Side-chain changes in a minibinder against DNA-deoxyinosine glycosylase

The target was DNA-deoxyinosine glycosylase from the PVC group.

Target sequence: MSNSFPPVLDRHTHTLILGTMPGTESLRQQQYYAHPRNAFWPIMGTIFGFDPNLPYSARLAELNRHGIGLWDTLKSCERPGSLDAKIKNARYNDFFKLFKSYPNLQNICLNGRGAEKFFRYCCDPEKIPGMKIFLLPSTSPAYAAMSYPQKLEIWRNCLF

Starting binder sequence: MRYSRRFVASLPAERAEEAYRAYEEILAFLYEEKLKVRMGFWVYESPGSGRVRATVELEAEDERDLERLAEFVRRHPLFRQ

Backbone model:
Amino acid sequence: MSNSFPPVLDRHTHTLILGTMPGTESLRQQQYYAHPRNAFWPIMGTIFGFDPNLPYSARLAELNRHGIGLWDTLKSCERPGSLDAKIKNARYNDFFKLFKSYPNLQNICLNGRGAEKFFRYCCDPEKIPGMKIFLLPSTSPAYAAMSYPQKLEIWRNCLF
Amino acid sequence: MRYSRRFVASLPAERAEEAYRAYEEILAFLYEEKLKVRMGFWVYESPGSGRVRATVELEAEDERDLERLAEFVRRHPLFRQ
């Protein structure tokens, strides 16, 4: 059984970025988006003007300073290997509780179709009026159909 | 000043992939034409309904960019009336 990480955000956070579940390298290091070929940190560093090679806590601080939070759609699951299609016994994070605690959240950015697919089952978007929901191209190295410049431009256009 | 448009399509849940394909086509057009539009997109399935609702929300400060993308969405088979 694998457990996702606690959310990273504060009272000023306006945009929450959601993945499905941390990948193998992220679980090993206990850090969001730890795989060295994941485009997430390079994209964030470019958009918000910080060095993506900063220590992890400093990278999180840079996101929070810009109103960006992190979490995943799943709280826990059983997954042979790292394939989302093999997820069993999924438990979802409680987004309604989070939204009550963080009323400045206005945007949910789903990092890849896996995150969107599970989000479909755990939160009715029509029950959170005023929340804007975006599907973004996955930053995972496994998603190679889109080039890095294309991903960057789409992520930048969404976040500003 | 911001301009906005909203498009909604309802379809059987077994056809939900059509909504994602439409999203990818709209996104490609937005990128190729360099339109400055924020495009929200989500698919929701009410429990037990057997149907999904796909929503596209467009928001832009440039009315011309918004109208160009909105026209593309309006003419897409999934969102065409």

All structures and effects on binding described here were computed, and only experiments could confirm them.

Step 1 changed the starting binder, the initial reference, from E to V at position 24 and from F to V at position 41. The result was predicted to bind far more weakly. Binder E24, in the first helix, had only grazed target R113, whereas F41, in the second strand, had paired its backbone with that of target I133 and laid its ring against L135. The variant could not be placed on the target with confidence, so its contacts were unknown. Losing the ring was a plausible cause, although the two changes were not tested separately. Neither was kept.

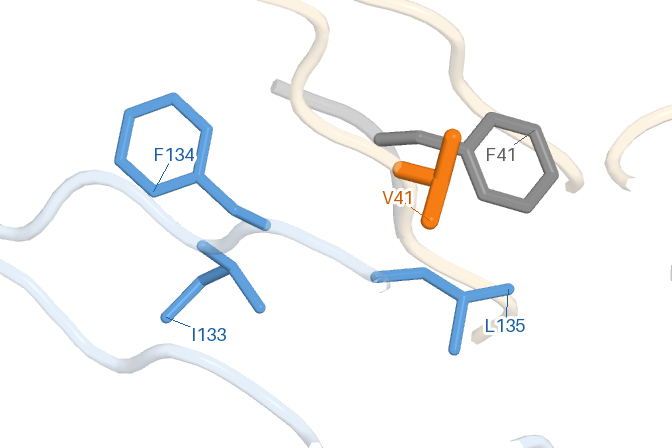
F to V at binder position 41 is shown with target I133, F134 and L135, with the old side chain in gray, the new one in orange and target residues in blue. These views use one predicted model apiece and draw its polar contacts as dashes; only those that persist from model to model count as bonds in the text.

Step 2, A to L at position 16 in the first helix, left predicted binding about the same. Both side chains only brushed target R120, so the extra hydrocarbon apparently found little surface to cover. The reference kept A16.

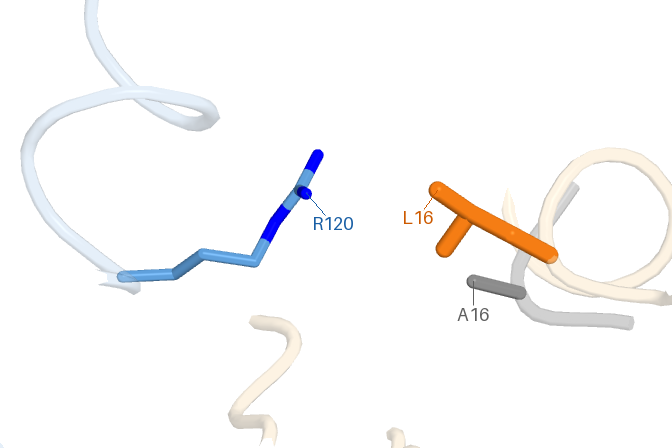
A to L at binder position 16 is shown beside target R120.

Step 3 changed V to M at position 43 in the second strand, and the design was predicted to bind more tightly. Both residues made a hydrogen bond from their backbone to target E116 and rested against target R120, so the contacts did not explain the gain. Methionine is longer and more flexible than valine and may have fitted this surface more easily. The design with M43 became the reference.

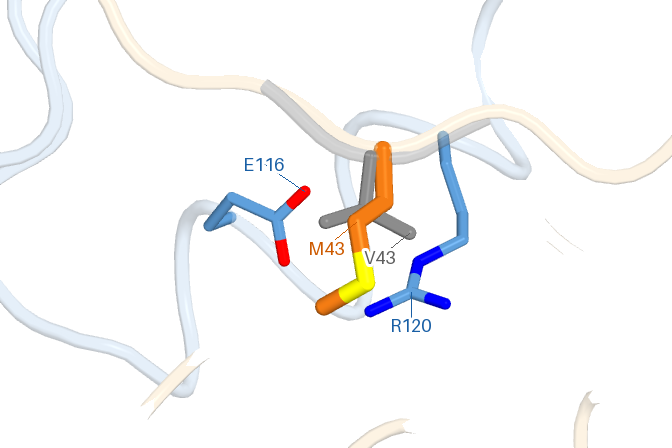
V to M at binder position 43 is shown with target E116 and R120.

In step 4, R to T at position 53 in the third strand made no appreciable difference to predicted binding. Binder R53 had formed a salt bridge with target E126, while the short, neutral threonine made no lasting contact. The bridge therefore seemed to contribute little, as is common when water competes for a charge pair. R53 stayed.

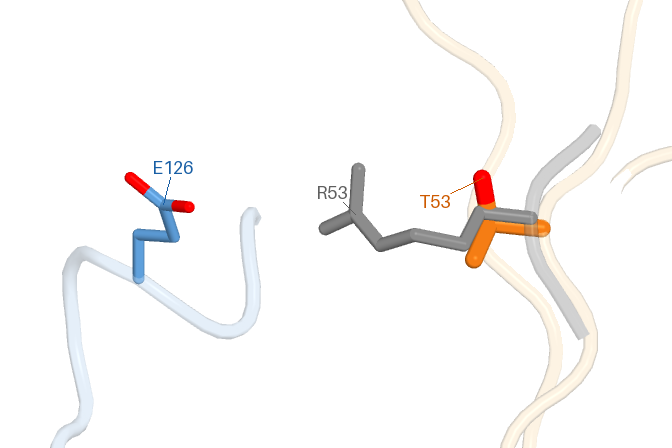
R to T at binder position 53 is shown with target E126.

Step 5 changed Y to M at position 23 in the first helix, making the design far less likely to bind, by the model. The tyrosine had both leaned on target L135 and hydrogen bonded to its backbone. Methionine still touched L135 but had no side-chain donor for that bond. New contacts from binder Y31 to target P149, and from the backbone of binder L35 to target N157, did not compensate. The site appeared to need the hydrogen bond, the flat ring or both, and the change was dropped.

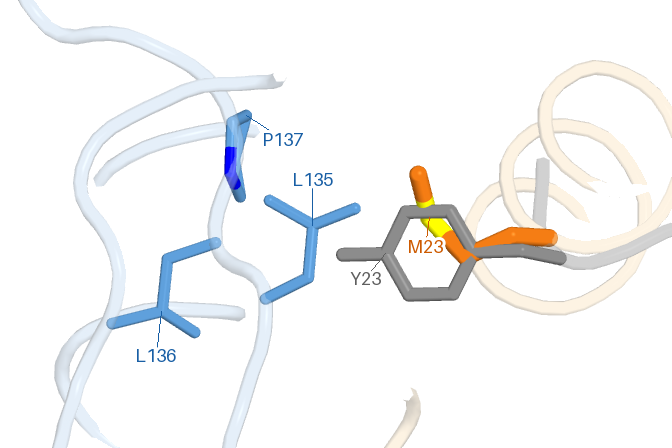
Y to M at binder position 23 is shown against target L135, L136 and P137.

With Y to A at position 44 in the second strand, step 6 gave a design predicted to bind more tightly. The tyrosine had lain against target D124 and P125 and hydrogen bonded to D124. Alanine touched target E126 instead, and the neighboring binder residue E45 gained a salt bridge with target R120. Removing a bulky ring may have let the strand settle more comfortably, even at the cost of a hydrogen bond. A44 joined M43 in the reference.

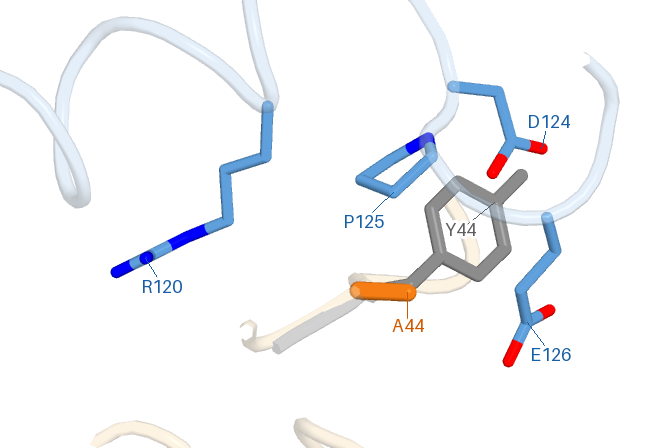
Y to A at binder position 44 is shown with target R120, D124, P125 and E126.

Step 7 changed E to Y at position 17 in the first helix, and predicted binding weakened. Binder E17 had formed a salt bridge with target R113, and the uncharged tyrosine found no stable partner. Unlike the bridge removed in step 4, this charge pair appeared to matter, and E17 was retained.

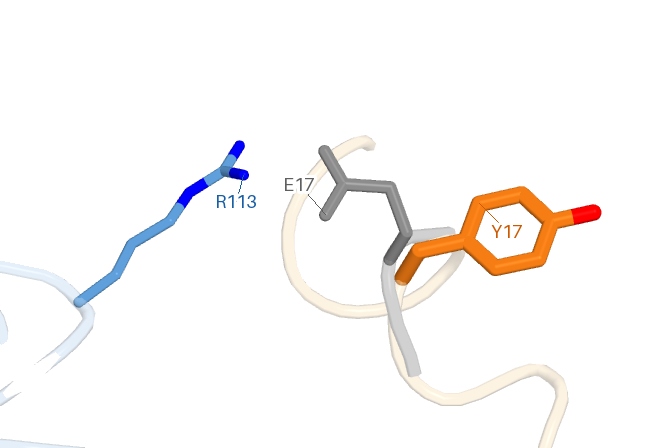
E to Y at binder position 17 is shown beside target R113.

Step 8 combined Y to H at position 20 in the first helix with R to P at position 53. By the model, this design was far less likely to bind. Histidine preserved the tyrosine's contact with target R113 and its hydrogen bond to E116, but no longer reached L135. Proline gave up the salt bridge with target E126. Elsewhere, binder F41 lost its backbone bond to target I133 and binder A44 left target E126, while new contacts formed from binder R6 to target E126 and from binder R38 to target C158. Since the bridge at position 53 had been dispensable in step 4, likelier causes were the smaller ring at 20 or distortion of the sheet by proline, which lacks a backbone NH. The two could not be separated, and both changes were discarded.

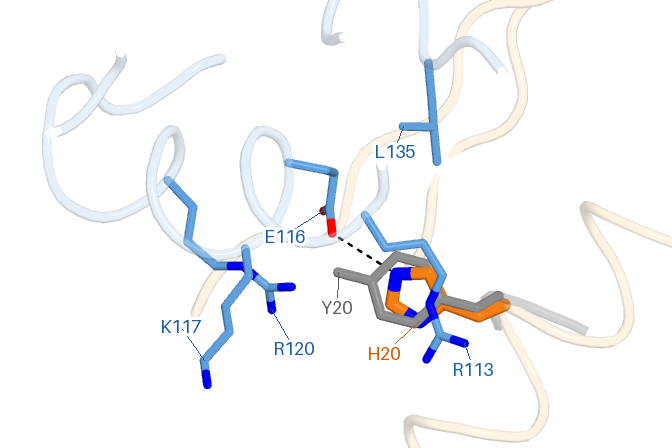
Y to H at binder position 20 is shown among target R113, E116, K117, R120 and L135.

Step 9, M to Q at position 43, was predicted to bind about as tightly as the reference. Glutamine kept the backbone hydrogen bond to target E116 and also nestled against that residue, while binder E45 lost its salt bridge with target R120. That a polar side chain could stand in for methionine suggested that length or flexibility counted for more here than hydrophobicity. M43 remained.

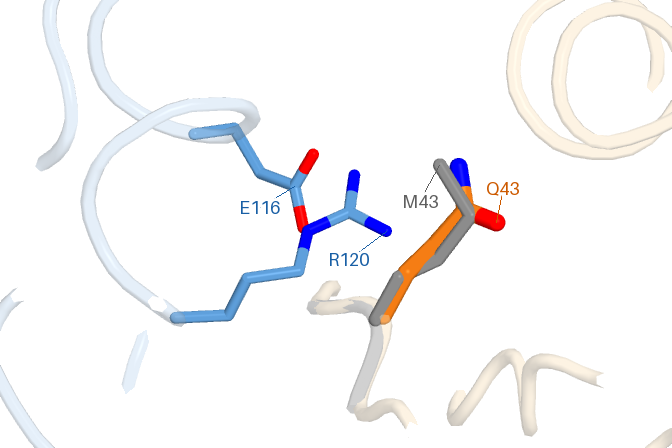
M to Q at binder position 43 is shown with target E116 and R120.

Step 10 changed Y to Q at position 31 in the first helix, with little effect on predicted binding. The tyrosine had rested on target Q150 and E153, whereas glutamine hydrogen bonded to the backbone of Q150 and touched I154. The bridge from binder E45 to target R120 was again lost. One set of contacts seemed to substitute for the other, and the reference kept Y31.

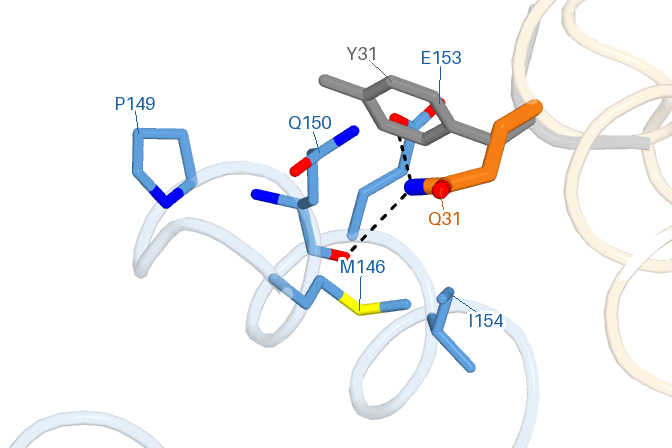
Y to Q at binder position 31 is shown with target M146, P149, Q150, E153 and I154.

In step 11, Y to F at position 23 produced a design predicted to bind more weakly. Phenylalanine still lay against target L135 but could not hydrogen bond to its backbone. Because the two side chains differ only by a hydroxyl, this was the clearest evidence for the value of that bond. The penalty was smaller than with methionine, albeit against a different reference, suggesting that the ring helped too. The change was not adopted.

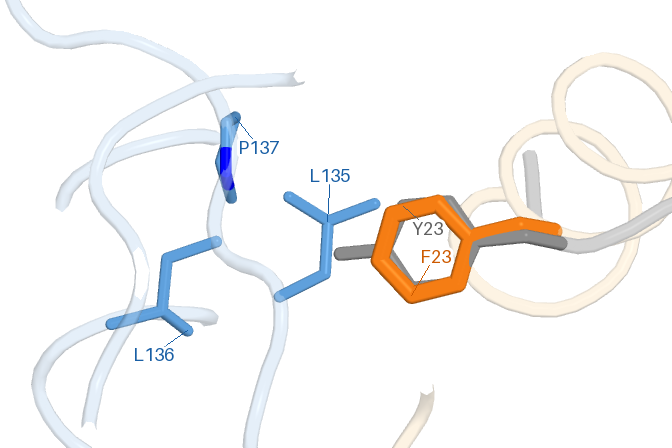
Y to F at binder position 23 is shown against target L135, L136 and P137.

Step 12 paired Y to W at position 23 with M to L at position 39 in the second strand, and the design was more likely to bind, by the model. Tryptophan, whose ring NH is a donor, preserved the hydrogen bond to the backbone of target L135 and spread its contact from L135 to L136 and P137. Nearby, binder E24 gained a hydrogen bond to target Y143 and binder L27 reached target M146, although binder E45 lost its bridge to target R120. Position 39 only skimmed target F134 before and after. The contacts pointed to tryptophan as the likelier contributor, but neither change was tried alone. Both were carried into the reference.

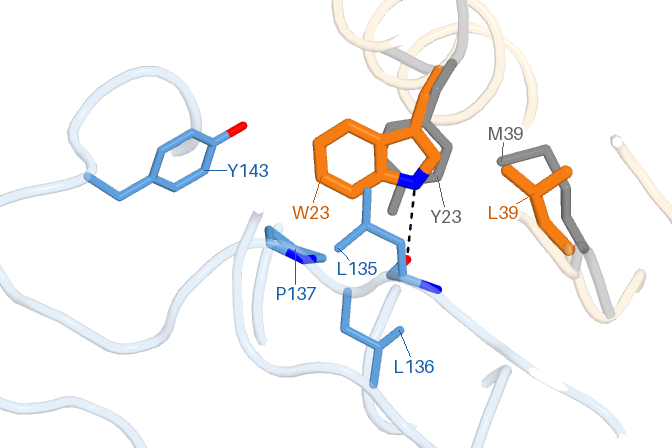
Y to W at binder position 23 and M to L at position 39 are shown with target L135, L136, P137 and Y143.

Step 13 changed Y to R at position 20 and W to Y at position 23. Binding was predicted to be far weaker. Arginine stayed against target R113 and formed a salt bridge with E116, but it lost L135 and put a positive charge close to R120, to which the tyrosine had hydrogen bonded. Binder Y23 held on to target L135 but not to L136 or P137. Contacts from binder E24, L27 and A44 to target Y143, M146 and P125, respectively, also disappeared. Charge repulsion and reduced surface coverage may both have contributed, in unknown shares. The reference kept Y20 and W23.

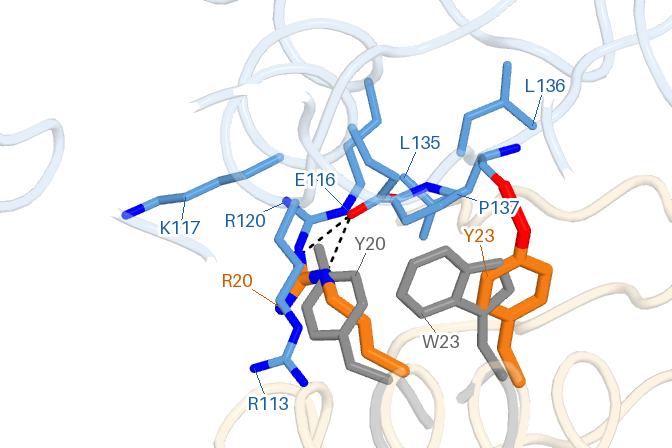
Y to R at binder position 20 and W to Y at position 23 are shown with target R113, E116, K117, R120, L135, L136 and P137.

For step 14, W to Y at position 42 in the second strand, predicted binding was essentially unchanged. Either ring sat against target P125 and I133, and binder M43 picked up a contact with target E116. The smaller aromatic seemed sufficient but offered no advantage, so W42 stayed.

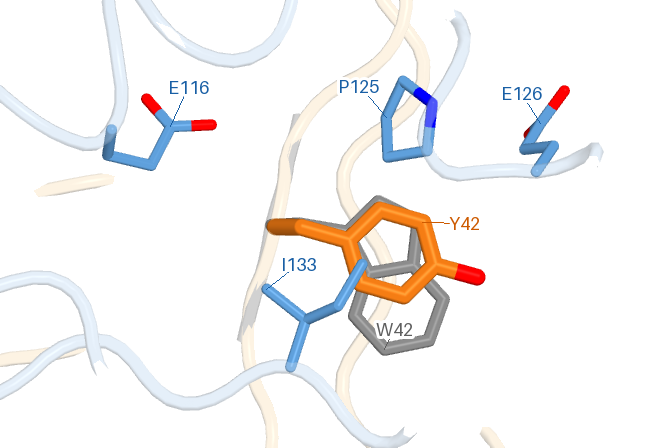
W to Y at binder position 42 is shown with target E116, P125, E126 and I133.

Step 15 changed Y to F at position 31 and left the design about as likely to bind, by the model. Phenylalanine kept the contacts with target Q150 and E153 and added P149. The same change had been costly at position 23, where the hydroxyl bonded to the target. Here it had no such partner, which probably made it expendable. The reference was unchanged.

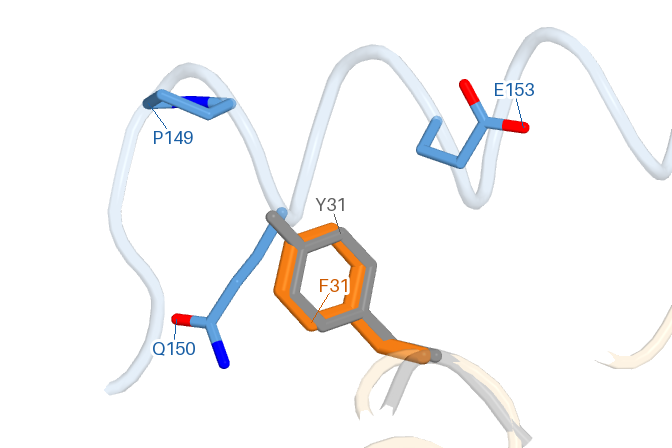
Y to F at binder position 31 is shown beside target P149, Q150 and E153.

Step 16 brought together W to Y at position 42 and M to Q at position 43, and predicted binding stayed level with the reference. Binder Y42 touched target E126 as well as P125 and I133. Binder Q43 kept the backbone bond to target E116 and leaned on that residue in place of R120. Changes tolerated singly were thus also tolerated together, but neither was taken forward.

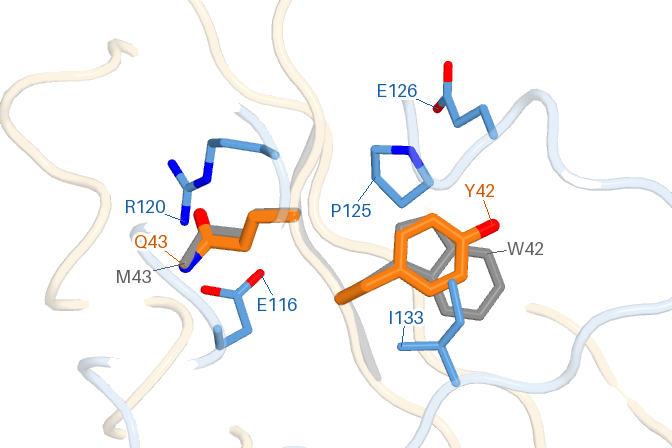
W to Y at binder position 42 and M to Q at position 43 are shown with target E116, R120, P125, E126 and I133.

Step 17 combined Y to F at position 31 with L to V at position 66 in the second helix, with no clear shift in predicted binding. Binder F31 again lay against target P149, Q150 and E153, and neither residue at 66 made a persistent contact with the target. Binder E24 came up against target M146, and the backbone hydrogen bond to target N157 moved from binder V37 to L35. These rearrangements brought no evident benefit, and the reference stood.

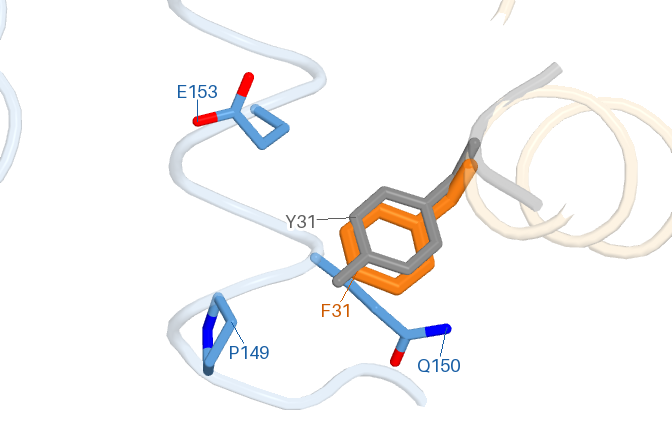
Y to F at binder position 31 is shown with target P149, Q150 and E153.

The best design overall was the one from step 12, carrying Y to W at position 23, M to L at position 39, V to M at position 43 and Y to A at position 44. It was predicted to bind far more tightly than the starting binder, and its interface was modelled with confidence.

Final binder sequence: MRYSRRFVASLPAERAEEAYRAWEEILAFLYEEKLKVRLGFWMAESPGSGRVRATVELEAEDERDLERLAEFVRRHPLFRQ

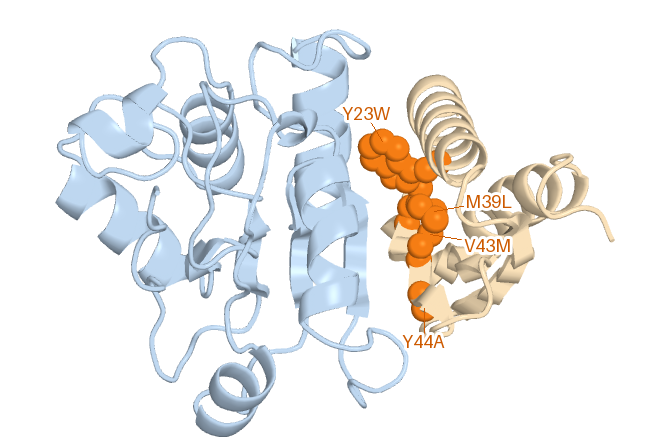
The whole final complex is shown with the target in pale blue, the binder in pale orange and the side chains that differ from the start as orange spheres.

Taken together, the predictions favored a binder whose first helix and second strand met around target L135. Binder position 23 called for an aromatic ring able to donate a hydrogen bond to the L135 backbone, with tryptophan, introduced alongside L39, faring best. An acidic residue at 17 suited target R113. Binder Y20, which spanned target R113, E116, R120 and L135, and binder F41, which paired with target I133 and touched L135, both looked worth preserving, although each was altered only together with another position. Further along the strand, the predictions accepted W or Y at 42 and favored a long, flexible M or Q at 43 and a small residue at 44. Binder position 31 tolerated Y, F or Q, and there was also latitude for leucine at 16 and threonine at 53.

The predictions argued against removing the donor or ring at binder position 23, losing the charge at 17, or restoring the bulky tyrosine at 44. On the less certain evidence of paired changes, they also disfavored histidine or arginine at 20, proline in the strand at 53, and valines at 24 and 41 together.